# Side-chain changes in a nanobody modelled against translation initiation factor IF-1

The surface of translation initiation factor IF-1 that this nanobody (VHH) covered consisted of a largely hydrophobic stretch of strand and two loops, one polar and the other presenting proline, tyrosine and leucine. Nobody measured binding here: all structures and outcomes came from computational prediction.

Target sequence: MKGNRKRKRKDITRENTRQESLESTKDSAIRVPGIALESLPGNLFTVELTENGHKVVAYLAGKMMKHKIWVLPGDQVTVELSPYDLSRGRIIWRKPEK

Starting nanobody: QVQLVESGGGLVQAGGSLRLSCAASGRTDSIFLMGWFRQAPGKEREFVAVVFVGSGSTDYAHSVKGRFTISRDNAKNTVYLQMNSLKPEDTAVYYCAVALKDAPRLKWQYWGQGTQVTVSS

The two are predicted to dock like this:
């Protein structure tokens, strides 16, 4: 589904606001490229890191939701990983469609 | 099995500089990330800096950005932390850590013993 937004906005906004609040208390992030594999409940995604093949769970950053930038399986993304939990991250960028 | 040995810690005056080294040995071809953390007495361990072994990309904690530089000697599997404009609040034990690309989970698998950095006012 390209560029079309069908998700319930209330649930997505509440979850991302909560996770962004937690992330705003963190001092730093580790940025890695990946490919979104599977959409999970709560606007989460399994992302495969292209440099090492590891899978992490990541949520959409509020800026992406604010600008109505959605992620689908197969999309190239950049994920910010927590240095305190490398298995969790935040999707901050998606490669634009042509 | 990766062994990490830090060196270069010591006592330095505020405004001074210090360079830490972390030499990795053993099965180093699977290292994905090399990083620095620090822990002051009575505080939680804090992320300082990281370098990606493949791409060479780096990232830093906000509190050290612009003052500290992480770098890596690819040939020696050694990571460095150049610490400039040191402040008393930088006083801590500094730890080197690595994450492996072929481990079952992505985590900081191996840690060094730490090296003390003390910054006097």
């Amino acid at each position: 589904m390209k560029g079309n937004r069908k998700r319930k906005r209330k649930d997505i906004t509440r979850e991302n606001t909560r996770q962004e609040s937690l992330e705003s208390t963190k001092d730093s992030a580790i940025r890695v490229p990946g490919i979104a594999l599977e959409s999970l409940p709560g606007n989460l995604f399994t992302v495969e890191l292209t440099e090492n093949g590891h899978k992490v769970v990541a949520y959409l950053a509020g800026k992406m939701m604010k600008h109505k930038i959605w992620v689908l399986p197969g999309d190239q993304v950049t994920v910010e990983l927590s240095p305190y939990d490398l298995s969790r991250g935040r999707i901050i960028w998606r490669k634009p469609e042509k | 099995q990766v062994q990490l040995v830090e060196s270069g810690g010591g006592l330095v005056q505020a405004g001074g500089s210090l360079r830490l080294s972390c030499a990795a040995s053993g099965r180093t071809d699977s290292i994905f990330l090399m990083g620095w953390f620090r822990q002051a007495p009575g505080k939680e361990r804090e992320f300082v800096a990281v370098v990606f072994v493949g791409s060479g990309s780096t990232d830093y904690a906000h509190s050290v950005k612009g003052r500290f530089t992480i770098s890596r000697d690819n040939a020696k599997n050694t990571v460095y932390l150049q610490m400039n404009s040191l402040k008393p609040e930088d006083t801590a034990v500094y730890y080197c850590a690595v994450a492996l690309k072929d481990a079952p989970r992505l985590k900081w698998q191996y840690w060094g013993q730490g090296t003390q950095v003390t910054v006097s006012s």

Numbering runs sequentially along each chain and follows no antibody scheme. Residues belong to the nanobody unless marked as the target's. Each mutant was built on and compared with the baseline, meaning the best design up to that point.

## 1. F52W

F52W, in CDR2, came out level with the baseline by the score and was not kept. Phenylalanine had packed against target I30 and V32. Tryptophan preserved both contacts and also reached target E51, but the larger ring brought no evident benefit.

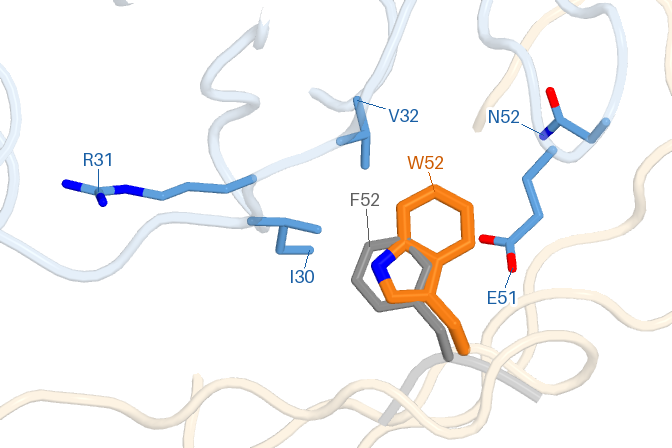
F52W beside target I30, V32 and E51, with the old side chain gray, the new one orange and target residues blue. Each close-up shows one of several predicted models, with close polar atoms joined by dashes; the text follows the consensus of the predictions, so the two can differ.

## 2. L106Y

The CDR3 change L106Y was inferior by the score and was dropped. Like leucine, tyrosine lay against target H54 and L86. It added target S87, while F52 picked up target E51. These gains did not explain the decline, though a compact aliphatic side chain may simply have fitted better.

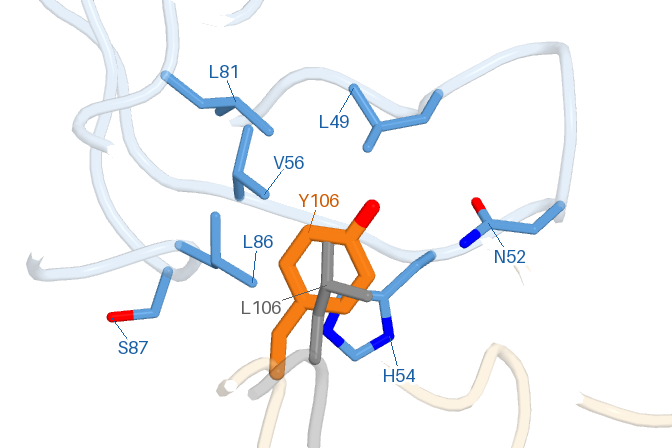
L106Y with target H54, L86 and S87.

## 3. L33G

By the score, L33G in CDR1 was inferior, so leucine stayed. It had rested on target L86, whereas glycine made no lasting contact. Removing the side chain probably cost hydrophobic burial, and glycine may also have loosened the backbone.

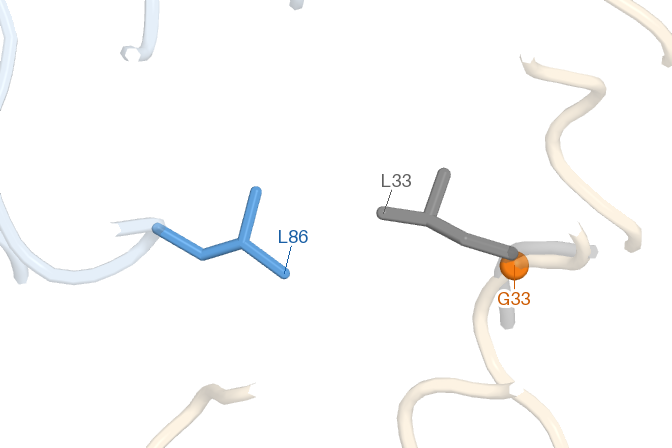
L33G and target L86.

## 4. F52R and S55F

Together, the CDR2 changes F52R and S55F were superior by the score and became the baseline. Position 52 traded packing on target I30 and V32 for a hydrogen bond to the backbone of target R31, plus packing and a salt bridge with target E51. Phenylalanine at 55 also lay against that glutamate, which serine had only grazed. Elsewhere, L33 reached target I30 and D59 reached target A29.

A glutamate offers both a charged tip and methylene groups to pack against, so either change could have helped. This mutant could not separate them.

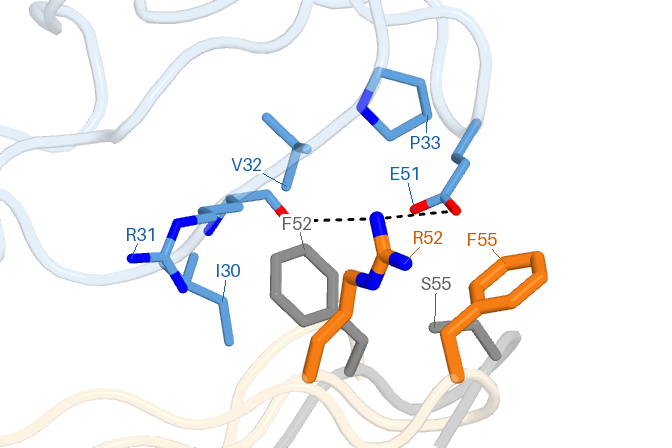
F52R and S55F among target I30, R31, V32 and E51.

## 5. W108M

W108M, in CDR3, proved far inferior by the score and was discarded. Tryptophan had packed on target L86 and hydrogen-bonded to the backbone of target P83. Methionine only brushed the leucine, and its side chain has no hydrogen-bond donor. Losing a rigid ring and a polar anchor at once probably accounted for the large drop.

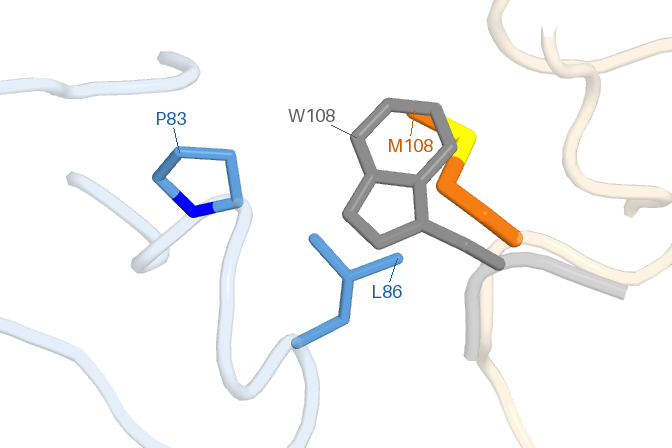
W108M with target P83 and L86.

## 6. F32V and V50I

Pairing F32V in CDR1 with V50I in CDR2 gave a mutant inferior by the score, and neither was retained. F32 had lightly touched target V32, E51 and N52, but valine held no stable contact. Isoleucine at 50 packed on target I30 as valine had, while L33 lost its contact there. Shorter reach at 32 was a plausible cause, although V50I could have contributed.

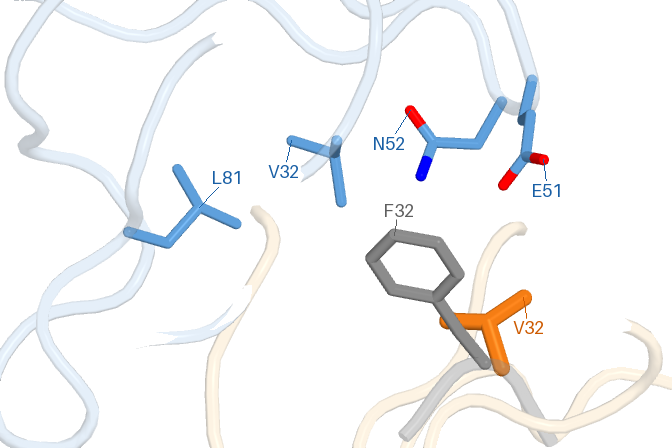
F32V near target V32, E51 and N52.

## 7. V50Y

The score was essentially unchanged by V50Y, and valine remained. Tyrosine kept the packing on target I30 and added a hydrogen bond to the backbone of target R31. K101 gained target N52, while D59 lost target A29. There was evidently room for a ring, but the new hydrogen bond may only have repaid the cost of displacing water.

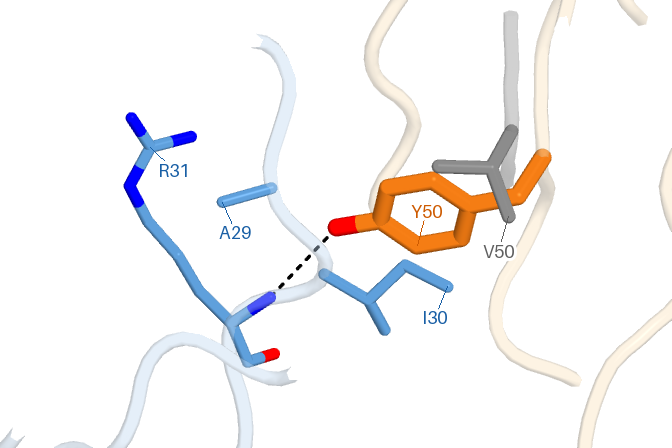
V50Y alongside target A29, I30 and R31.

## 8. F32L and T58Q

F32L, combined with T58Q in CDR2, was inferior by the score and was set aside. Of the light contacts F32 made with target V32, E51 and N52, leucine kept only the last. Glutamine lost threonine's faint touch on target R31, though R52 gained target V32. A smaller residue at 32 had again accompanied a decline, and again a second change obscured the cause.

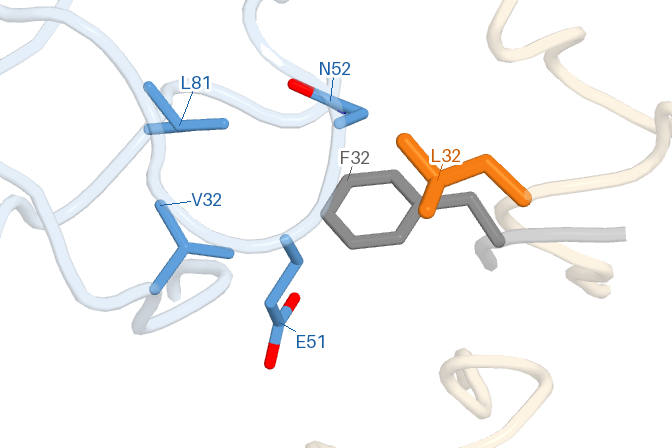
F32L near target V32, E51 and N52.

## 9. R52I

R52I tied with the baseline by the score, leaving arginine in place. Isoleucine gave up the salt bridge to target E51 and the hydrogen bond to the backbone of target R31, and packed on target V32 and E51. Nonpolar contact apparently served as well, which argued against charge being essential to the gain in mutant 4.

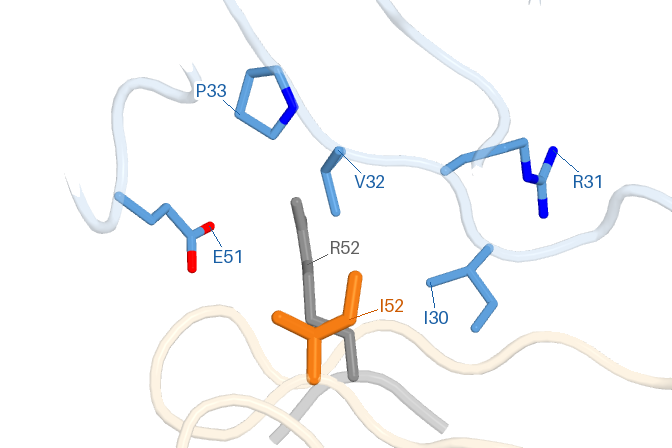
R52I with target R31, V32 and E51.

## 10. A99V

With A99V in CDR3, the design was superior by the score, and the change joined the baseline. Alanine had scarcely reached target L86, whereas valine packed against it, probably filling a small hydrophobic gap with its two extra carbons. The surroundings shifted too: L33 lost target L86, and framework residue F47 gained target I30.

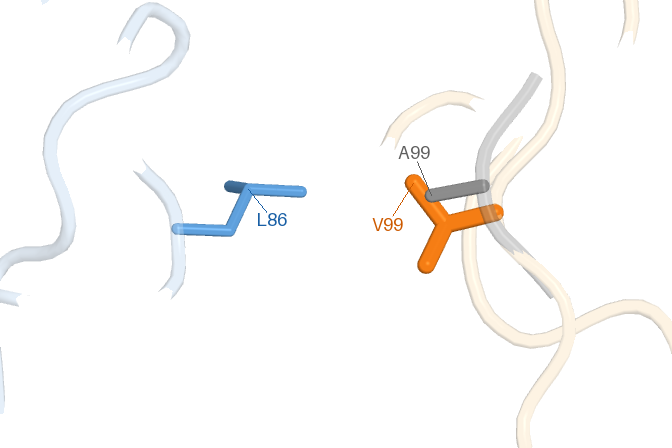
A99V and target L86.

## 11. R52V

R52V was neither superior nor inferior by the score and was not adopted. Valine replaced arginine's polar links to target R31 and E51 with packing on target V32. F32 gained target L49, L33 regained target L86 and F55 reached target P33, while F47 lost target I30. Position 52 looked permissive, perhaps because both polar and nonpolar partners lay within reach.

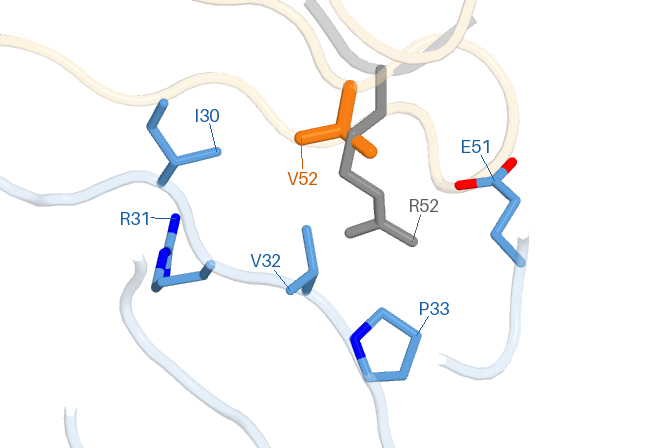
R52V with target R31, V32, P33 and E51.

## 12. F55L

F55L left the score about where it was, so phenylalanine stayed. The ring had rested on target E51, while leucine made no persistent contact with the target. That packing therefore seemed dispensable in this background, and it could not readily explain mutant 4 either.

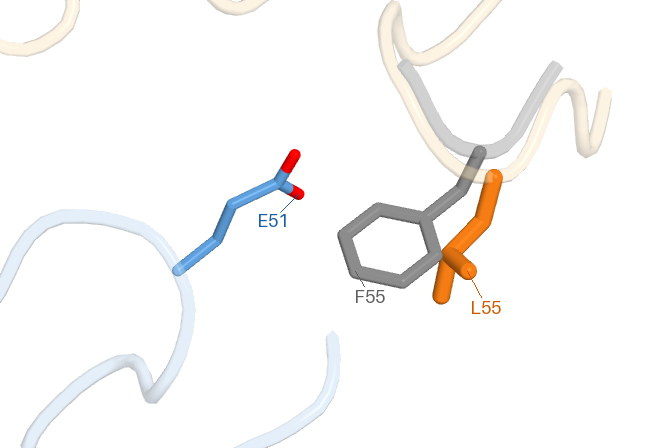
F55L and target E51.

## 13. F32W

The F32W mutant was superior by the score and took over as the baseline. Phenylalanine had by then been packing on target E51 and N52. Tryptophan kept both, extended to target V32 and L49, and hydrogen-bonded to target E51. An indole, with its broad nonpolar face and NH donor, probably suited this boundary between hydrophobic and acidic residues. That reading also fitted the declines with valine and leucine, though those had carried second changes.

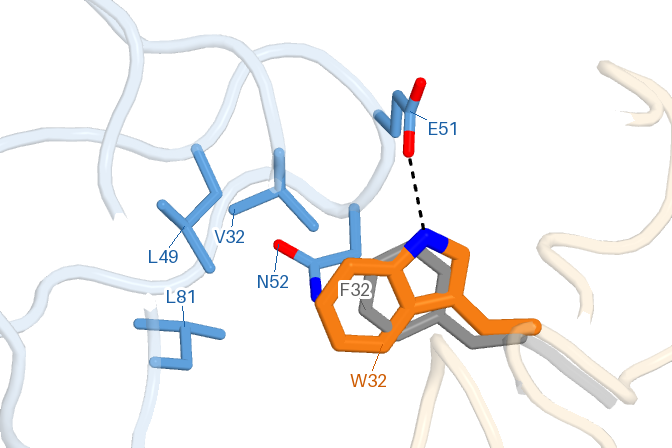
F32W among target V32, L49, E51 and N52.

## 14. D59I

D59I, in CDR2, was judged inferior by the score and went no further. Aspartate had packed along target A29, I30 and R31, forming both a salt bridge and a backbone hydrogen bond with the arginine. Isoleucine packed on target S28, A29 and I30 but made neither polar link.

R52 gained target V32 and a hydrogen bond to the backbone of target R31. However, W32 lost target L49, and both L33 and F47 lost target I30. The aspartate may thus have helped hold the strand in position for other residues.

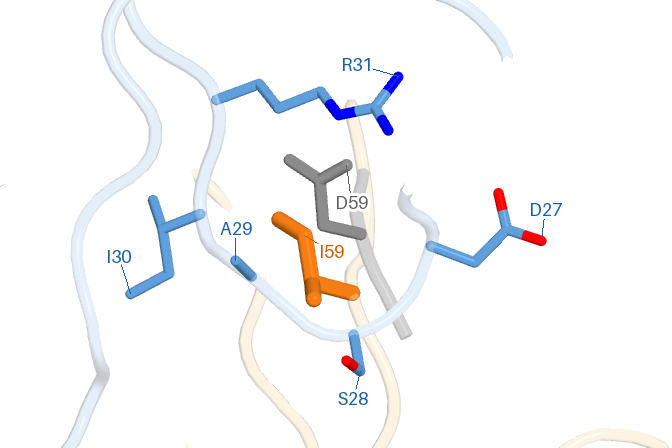
D59I along target S28, A29, I30 and R31.

## 15. K101L

The score barely distinguished K101L, in CDR3, from the baseline, and lysine was retained. It had packed on target N52, whereas leucine only skimmed target E51 and N52, and V99 lost its packing on target L86. Neither the positive charge nor the lysine's contact appeared important, and the contacts did not explain why the loss at V99 was tolerated.

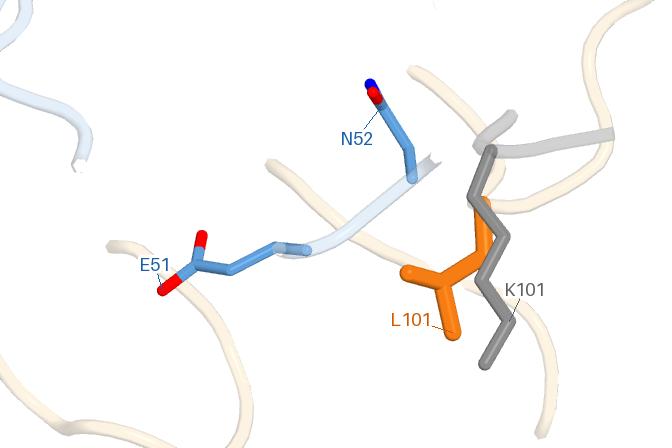
K101L near target E51 and N52.

## 16. F55Y

F55Y was on a par with the baseline by the score and was not carried forward. Both rings packed on target E51, and the added hydroxyl showed no hydrogen bond to the target. As with leucine, the position seemed fairly indifferent to the swap.

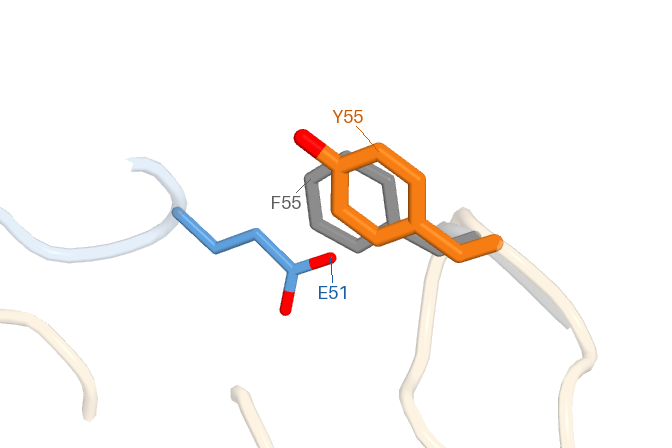
F55Y and target E51.

## The final design

The best design overall was mutant 13, carrying F32W, F52R, S55F and A99V. By the score it was far superior to the starting nanobody, and its interface was predicted with confidence.

Final sequence: QVQLVESGGGLVQAGGSLRLSCAASGRTDSIWLMGWFRQAPGKEREFVAVVRVGFGSTDYAHSVKGRFTISRDNAKNTVYLQMNSLKPEDTAVYYCAVVLKDAPRLKWQYWGQGTQVTVSS

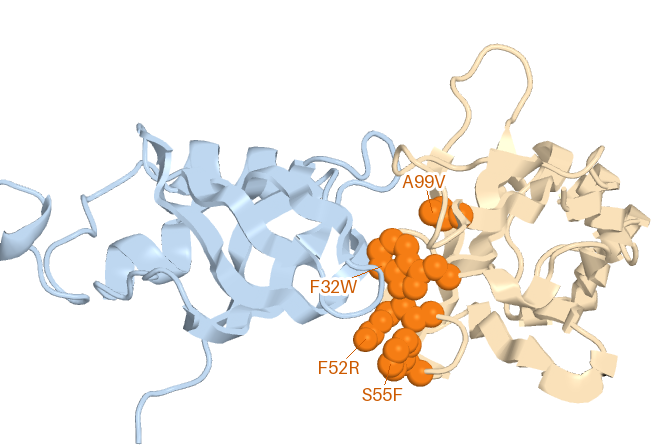
The final complex, with the target pale blue, the nanobody pale orange and side chains that differ from the start as orange spheres.

## What the predictions favored on this target

Around target L86, the predictions favored close hydrophobic packing, with valine over alanine at 99 and leucine over tyrosine at 106. Tryptophan at 108, which also hydrogen-bonded to the backbone of target P83, was the costliest residue to replace. Framework residues F37 and F47 covered target Y84 but were never varied.

Along the strand, target I30 was surrounded by L33, F47, V50 and W108, while target R31 was better served by aspartate at 59 than by isoleucine. Where target V32 and L49 met target E51 and N52, the preferred side chain was tryptophan at 32, large and able to donate a hydrogen bond.

Positions 52, 55 and 101 tolerated every single substitution tried, and 50 accepted tyrosine, so extra contacts alone were a poor guide. The predictions argued against stripping the side chain from 33, putting a bulky ring at 106, removing the acid at 59 and, less certainly, shrinking 32. Above all, they favored keeping the tryptophan at 108.